Reading an antibody interface with a DUF1376 domain-containing protein

The target, from Gammaproteobacteria, possibly one domain of a larger protein: MSSVSPDALHPLPEPLTPTDCDLSTFAFMPLDVQRLLTSETWVLGSGDERAAAMTLWLASWHQVPAASVPDNDRMLAHLSQCARWDKVKAHVLRGWVKCSDGRLYHPVVAEKALESWVEKLLNAISGATGNARRWGVEVVAADRKLTQ

The starting antibody Fv: VH: EVQLQQSGPELVQPGASVKISCKTSGYTFEKYVMHWVKQSHGKSLEWIGGIRDDSGATSYKQSFKDKATLTVDKSSSTAYMELNSLTSEDSAVYYCATNDYFYWGQGTLVTVSA VL: DILLTQSPAILSVSPGERVSFSCRASQSIGFALHWFQQRINGSPRLLIEYALLSASGIPSRFSGSGSGTDFTLTINSVESEDIADYYCQQKNSLLSTFGSGTKLEIK

In silico complex, binder last:
Amino acid sequence: MSSVSPDALHPLPEPLTPTDCDLSTFAFMPLDVQRLLTSETWVLGSGDERAAAMTLWLASWHQVPAASVPDNDRMLAHLSQCARWDKVKAHVLRGWVKCSDGRLYHPVVAEKALESWVEKLLNAISGATGNARRWGVEVVAADRKLTQ
Amino acid sequence: EVQLQQSGPELVQPGASVKISCKTSGYTFEKYVMHWVKQSHGKSLEWIGGIRDDSGATSYKQSFKDKATLTVDKSSSTAYMELNSLTSEDSAVYYCATNDYFYWGQGTLVTVSA
Amino acid sequence: DILLTQSPAILSVSPGERVSFSCRASQSIGFALHWFQQRINGSPRLLIEYALLSASGIPSRFSGSGSGTDFTLTINSVESEDIADYYCQQKNSLLSTFGSGTKLEIK
Repeated sequence: MSSVSPDALHPLPEPLTPTDCDLSTFAFMPLDVQRLLTSETWVLGSGDERAAAMTLWLASWHQVPAASVPDNDRMLAHLSQCARWDKVKAHVLRGWVKCSDGRLYHPVVAEKALESWVEKLLNAISGATGNARRWGVEVVAADRKLTQ
Repeated sequence: EVQLQQSGPELVQPGASVKISCKTSGYTFEKYVMHWVKQSHGKSLEWIGGIRDDSGATSYKQSFKDKATLTVDKSSSTAYMELNSLTSEDSAVYYCATNDYFYWGQGTLVTVSA
Repeated sequence: DILLTQSPAILSVSPGERVSFSCRASQSIGFALHWFQQRINGSPRLLIEYALLSASGIPSRFSGSGSGTDFTLTINSVESEDIADYYCQQKNSLLSTFGSGTKLEIK
């Protein structure tokens, strides 16, 4: 995947999801139907490429951080469940962003992961708030950059 | 190091066809989707279509489906766009760009005149 | 098609001033918004991808913000070389669209 990046001398972006973004208890991944069906991956992809891409998105949902995968060809082949990963990987990975933690992030999956992560955090806060004045909690500022 | 070199300006008559080339160098052909974009004078940019440089698979904006034909020649690392049945509304600068839109050709001016 | 509305059409500022460009999408596109600079007679130059990420080789004075439908490109201290047209682009789908542009002028 990263073979087409300009080079490693330029600053890599920060991870697209928080380090502790763990959605392992979320059995459902939200999917925008039209966004998927009109995407480059889908419109220009073969059946094998579509299957491998979808599998990798699903696998990334339960990675920590969510929406990320290792930048390692053997691991990517395994996570994609594609026997001919070498044939599909250029298309499947075209759109994943390498970040400063060395992992690959899918921006669209990351958007959905952040939405679910905010929901997870709000449910935790609501439970604490619902125990009356347990910590004198106002709405938690932990929603700084990630809740917008 | 990566470069997209487009063919030169075209002055053509209405009803004619032109074929614009976009020769790539400095990267491995067969790893990109090449996009084609139209920019009319004083106007914004308009996506025409895209082509995979490995498989030749294409997709077009609906308004260009009968106007543009995208092809690739792997042996010369060159992508092509043919515009047919030209009218004055086709006069514009046409660009090729890589799928991330990081690399762009220099543009090809097409002028359709009576 | 996803419409991108850029405002204002023209920004006129003095060197060293901070300037912001606005782009509004007709529907939510998450972070799938990219910014380009185009100098006169030049090709578009990618500045910001995915709303927030600086492209390789772009000066640090350029930054992007926003998500969903409202996006902003900011130059924190304008230089004379920044005279150009600025365009936003959505890549929410393969069929991408561009905004109408904002022209930056230096007084």

The site was largely helical, with a hydrophobic patch at Val43 and Leu44 and charges at Arg35, Glu40, Glu49 and the loop residue Arg94. The heavy chain started against Leu44, Glu49 and Arg94, while the light chain reached Arg35, Thr38, Pro107 and Glu111.

All structures and binding outcomes here were computed, not measured. Antibody numbering runs sequentially along each chain, and residues not labelled heavy or light belong to the target. The reference means the best design so far, initially the starting Fv.

1. This variant changed heavy tyrosine 32 to lysine and light glycine 30 to lysine. The old residues had only grazed Arg94 and Glu111, respectively. Its predicted affinity was far lower than the reference's. No reliable pose emerged, though a lysine near Arg94 might have been repelled.

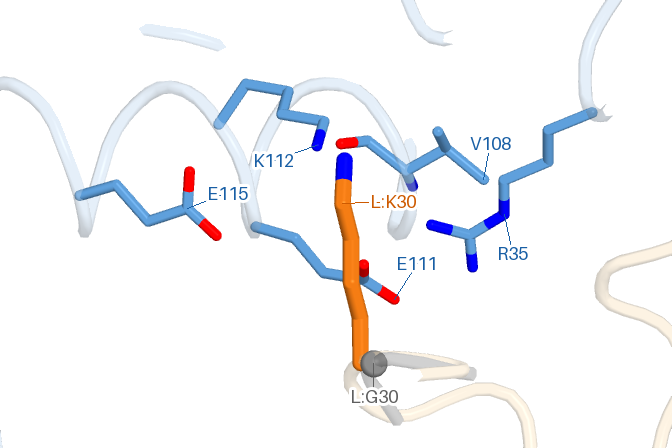
Light glycine 30 to lysine, overlaid on the earlier pose near Glu111, Lys112 and Glu115, with the old residue gray, the new one orange and the target blue. Throughout, dashed lines are the polar contacts of just the one model drawn; the text follows the consensus of the predictions, so the two can differ.

2. Three heavy substitutions came together: arginine 52 to leucine, threonine 58 to phenylalanine and asparagine 99 to tryptophan. Heavy Arg52 had paired with Glu49, hydrogen-bonded to the Leu44 backbone and rested on Leu44 and His91. Heavy Thr58 had brushed Leu44, and heavy Asn99 had lain against Arg94. With the reference as baseline, the set sharply lowered predicted affinity. The model could not place this variant confidently. Leucine cannot make arginine's polar bonds, and the aromatics may have crowded the interface.

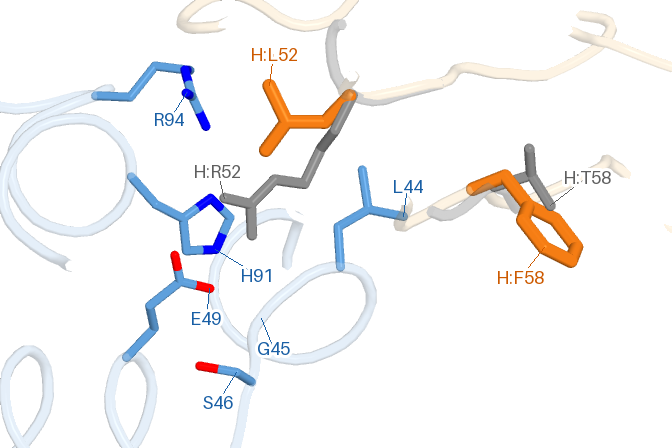
Heavy arginine 52 to leucine and threonine 58 to phenylalanine, overlaid on the earlier pose beside Leu44, Glu49 and His91.

3. Heavy tyrosine 32 went to aspartate and light leucine 94 to isoleucine. The tyrosine had skimmed Arg94; the leucine had made a backbone hydrogen bond with Thr38 and covered Glu40, Val43 and Leu44. This pair improved predicted affinity and became the reference. The pose shifted, heavy Asp32 formed a salt bridge with Arg94, and heavy Asn99 gained a hydrogen bond to Glu40. Light Ile94 kept the leucine's contacts, so charge pairing was the likelier, though unisolated, cause.

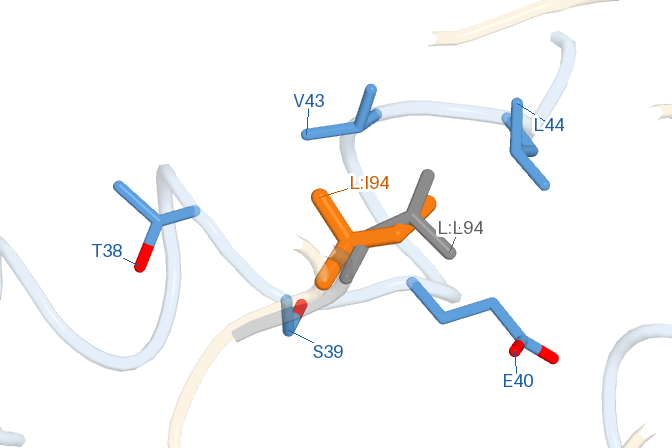
Light leucine 94 to isoleucine beside Thr38, Glu40, Val43 and Leu44.

4. Next came heavy serine 59 to threonine, light isoleucine 29 to leucine and light tyrosine 50 to phenylalanine. The serine had grazed Val43 and Leu44, and the isoleucine's backbone had bonded to Arg35. The tyrosine had touched Val97 and Pro107 and hydrogen-bonded to the Gly95 backbone. Of the two designs, the better predicted binder was the reference, by far. In a shifted pose, heavy Thr59 packed more closely and light Leu29 kept its bond, but light Phe50 lost the Gly95 bond. The missing hydroxyl may have contributed.

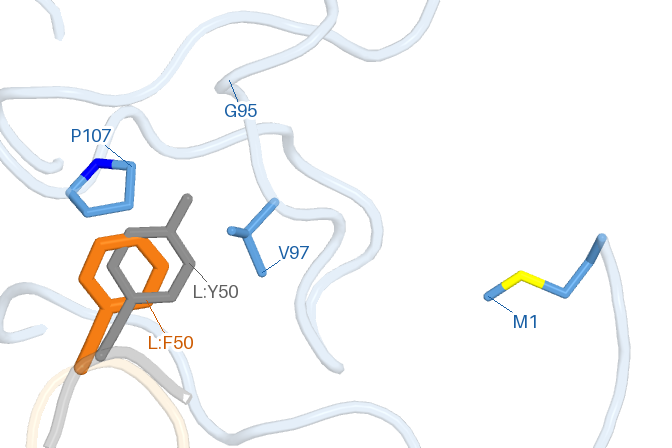
Light tyrosine 50 to phenylalanine near Gly95, Val97 and Pro107.

5. Light lysine 91, which had no stable target contact, went to glycine. Light asparagine 92, which had touched and hydrogen-bonded to Arg35, went to tyrosine. The variant's computed affinity fell below the reference's. Light Tyr92 lay on Arg35 and bonded to Asp32, but the pose moved and light Ile29 lost its Arg35 bond. Glycine may have loosened the loop.

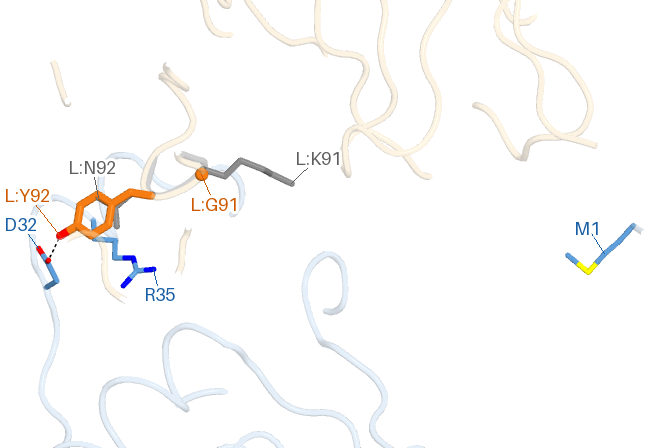
Light lysine 91 to glycine and asparagine 92 to tyrosine near Asp32 and Arg35.

6. Light asparagine 92 to tyrosine returned, with heavy alanine 57 to arginine and heavy asparagine 99 to serine. The light asparagine had bonded to Arg35, the alanine had brushed Leu44, and the heavy asparagine had bonded to Glu40 and touched Arg94. Against the reference, these raised predicted affinity, and all were carried forward. Heavy Arg57 packed against Leu44 despite nearby Arg50, heavy Ser99 kept both contacts, and light Tyr92 rested on Arg35. As the pose shifted, heavy His35 bonded to Glu40 and heavy Arg52 to His91, plausibly explaining the gain. Light Ile29 again lost its bond, which pointed toward the glycine as the previous variant's problem.

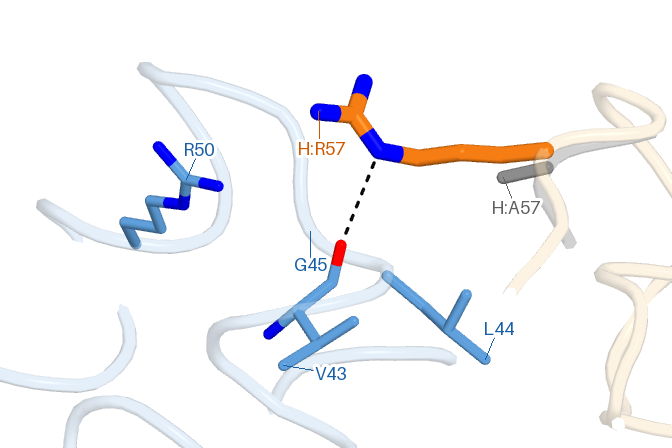
Heavy alanine 57 to arginine beside Leu44 and Arg50.

7. This variant combined heavy lysine 31 to serine, heavy threonine 58 to serine and light serine 93 to threonine. The lysine had touched Ala90 and bonded to Arg94 through its backbone, the threonine had grazed Leu44, and the serine had touched Thr38. The trio left predicted affinity about as it was, and the reference stayed. Only the Ala90 contact disappeared; a backbone bond need not depend on the side chain.

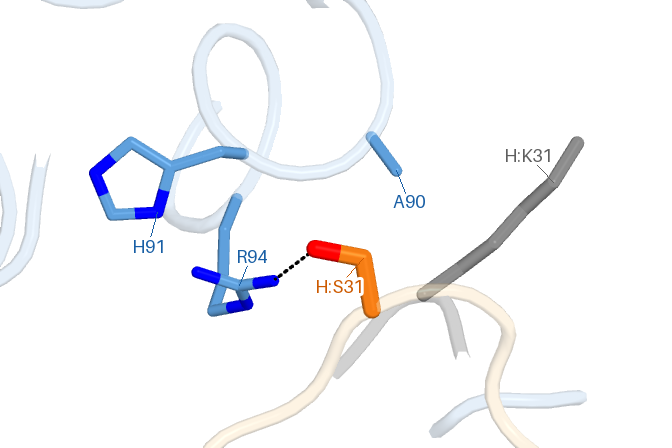
Heavy lysine 31 to serine near Ala90, His91 and Arg94.

8. Heavy lysine 31 to serine and light serine 93 to threonine were repeated with heavy valine 33 to threonine. The valine had nestled among Glu40, Leu44 and Arg94. The reference was the better predicted binder of the two. Heavy Thr33 gained a hydrogen bond to Glu40 but stopped packing on Arg94. Since its companions had just been tolerated, this position probably preferred a nonpolar side chain.

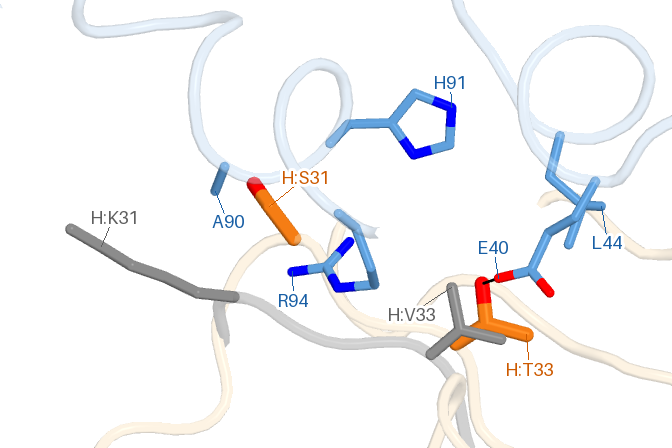
Heavy valine 33 to threonine and lysine 31 to serine near Glu40, Leu44 and Arg94.

9. Light tyrosine 50, now resting on Pro107, went to lysine, and light tyrosine 92, on Arg35, went to arginine. Modelled affinity came out lower than the reference's. Light Lys50 touched Val97 and Pro107, while light Arg92 paired with Asp32 but sat near the positive Arg35. That repulsion, or light Phe31 losing its hold on Glu111, may have outweighed the salt bridge.

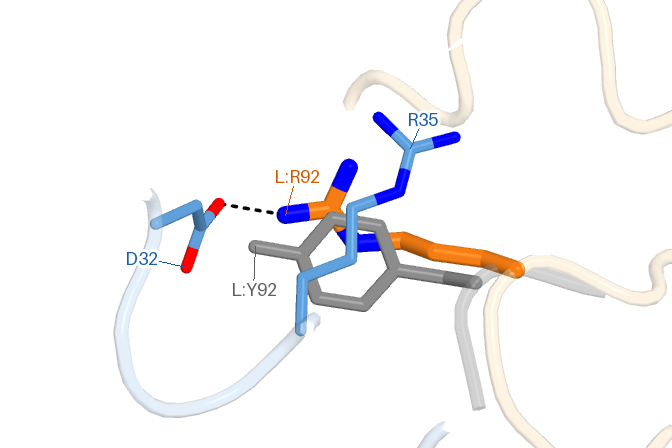
Light tyrosine 92 to arginine beside Asp32 and Arg35.

10. Heavy glycine 50 went to valine, light tyrosine 92 to lysine and light serine 93 to arginine. The glycine had skimmed Leu44, and the others had touched Arg35 and Thr38, respectively. Relative to the reference, this lowered predicted affinity. Light Lys92 paired with Asp32, light Arg93 stayed on Thr38, and heavy Val50 reached Leu44. However, heavy Val33 lost Glu40 and Leu44, and heavy His35 lost its Glu40 bond, suggesting the added valine displaced its neighbours.

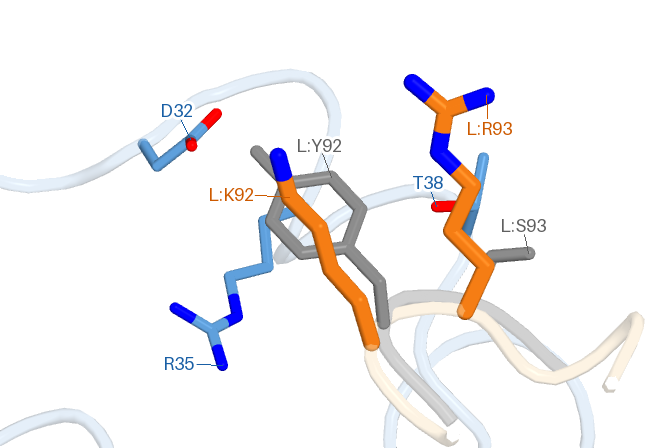
Light tyrosine 92 to lysine and serine 93 to arginine near Asp32, Arg35 and Thr38.

11. The heavy chain took aspartate 32 to asparagine, threonine 58 to serine and serine 99 to glutamine. These residues had, in order, paired with Arg94, brushed Leu44, and bonded to Glu40 while touching Arg94. The combination weakened predicted affinity. Neutral heavy Asn32 scarcely reached Arg94, and the longer heavy Gln99 lost the Glu40 bond. Either loss could have mattered, whereas heavy Ser58 had been tolerated earlier.

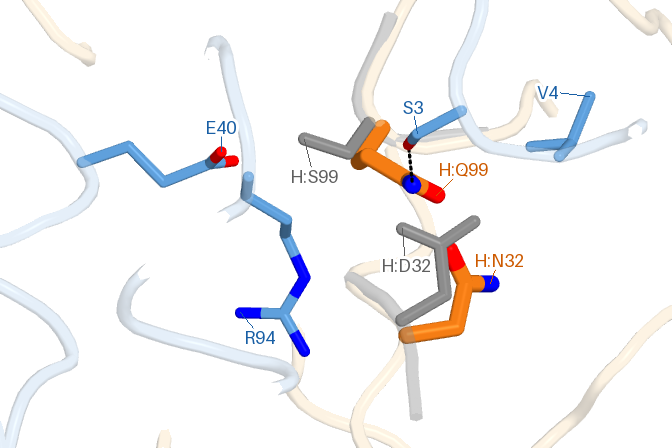
Heavy aspartate 32 to asparagine and serine 99 to glutamine near Glu40 and Arg94.

12. Heavy aspartate 32 went to glutamate, heavy arginine 52 to proline and heavy serine 59 to alanine. The aspartate had paired with Arg94, the arginine had bonded to Leu44, Glu49 and His91, and the serine had grazed Val43 and Leu44. Between reference and variant, the prediction favored the reference. Heavy Glu32 kept the charge but lost the salt bridge, hinting that length mattered. Heavy Pro52 retained only Leu44 packing, another likely cost, while heavy Ala59 changed little.

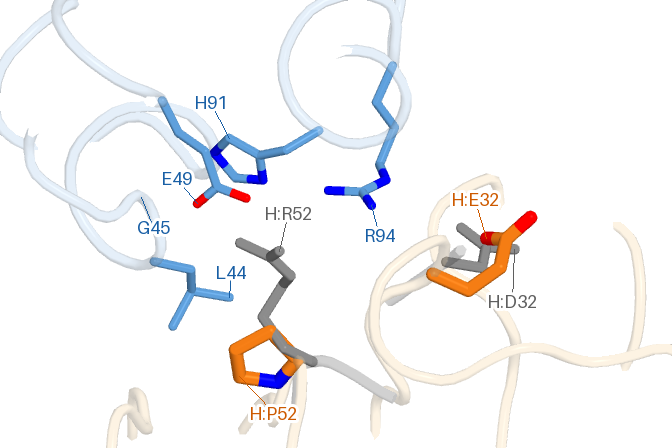
Heavy arginine 52 to proline and aspartate 32 to glutamate near Leu44, Glu49, His91 and Arg94.

13. This variant changed heavy valine 33 to proline, light tyrosine 50 to valine and light isoleucine 94 to phenylalanine. The valine had touched Glu40, Leu44 and Arg94, the tyrosine Pro107, and the isoleucine Thr38 and the patch around Val43. Its expected affinity was far below the reference's. Heavy Pro33 and light Phe94 kept those contacts, but light Val50 had no lasting one. The pose shifted and heavy His35 and Ser99 both lost their Glu40 bonds, perhaps because the new shapes crowded that region.

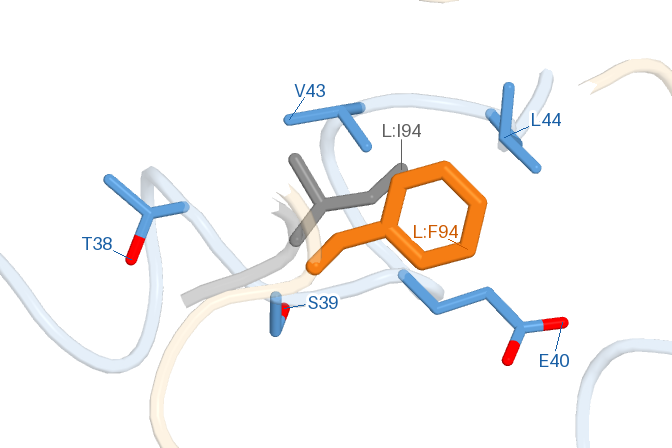
Light isoleucine 94 to phenylalanine beside Thr38, Glu40, Val43 and Leu44.

14. Heavy valine 33 went to alanine, heavy serine 99 to proline and light serine 93 to asparagine. The valine had packed among Glu40, Leu44 and Arg94, the heavy serine had bonded to Glu40, and the light serine had touched Thr38. Taking the reference as baseline, predicted affinity dropped. Light Asn93 kept its contact, but heavy Ala33 only grazed Glu40, heavy Pro99 lacked the Glu40 bond, and heavy Lys31 lost Ala90 and Arg94. Thinner packing and fewer hydrogen bonds probably shared the cost.

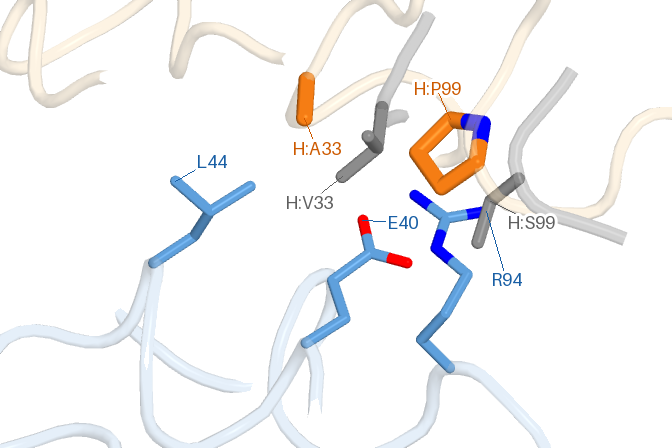
Heavy valine 33 to alanine and serine 99 to proline near Glu40, Leu44 and Arg94.

The best design was variant 6, with a confidently modelled interface and better predicted binding than the start. It carried heavy Asp32, Arg57 and Ser99, plus light Tyr92 and Ile94: VH: EVQLQQSGPELVQPGASVKISCKTSGYTFEKDVMHWVKQSHGKSLEWIGGIRDDSGRTSYKQSFKDKATLTVDKSSSTAYMELNSLTSEDSAVYYCATSDYFYWGQGTLVTVSA VL: DILLTQSPAILSVSPGERVSFSCRASQSIGFALHWFQQRINGSPRLLIEYALLSASGIPSRFSGSGSGTDFTLTINSVESEDIADYYCQQKYSILSTFGSGTKLEIK

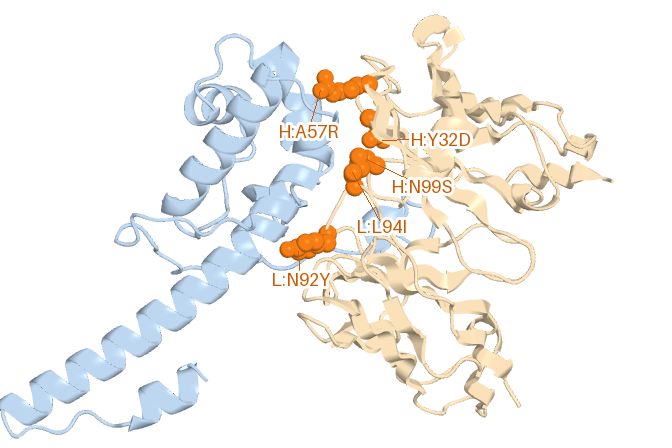
The final complex, with the target pale blue, the antibody pale orange and the changed side chains as orange spheres.

The predictions favored a binder anchored around Glu40, Leu44 and Arg94, although the grouped substitutions left individual credit uncertain. On the heavy chain, that meant a short acid at 32 for Arg94, valine at 33, and compact hydrogen-bonding residues at 35 and 99 for Glu40. It also meant arginine at 52 for Glu49, His91 and the Leu44 backbone, with another at 57 lying on Leu44. On the light chain, they favored an aliphatic residue at 94 over Val43 and Leu44, and tyrosines at 50 and 92 against Pro107 and Arg35. Heavy 31, heavy 58 and light 93 tolerated small polar replacements.

The predictions argued against positive charge at heavy 32 or light 92, prolines in these heavy loops, glycine at light 91, and extra bulk around Glu40 and Leu44. A new salt bridge or hydrogen bond was not enough when established contacts were lost alongside it.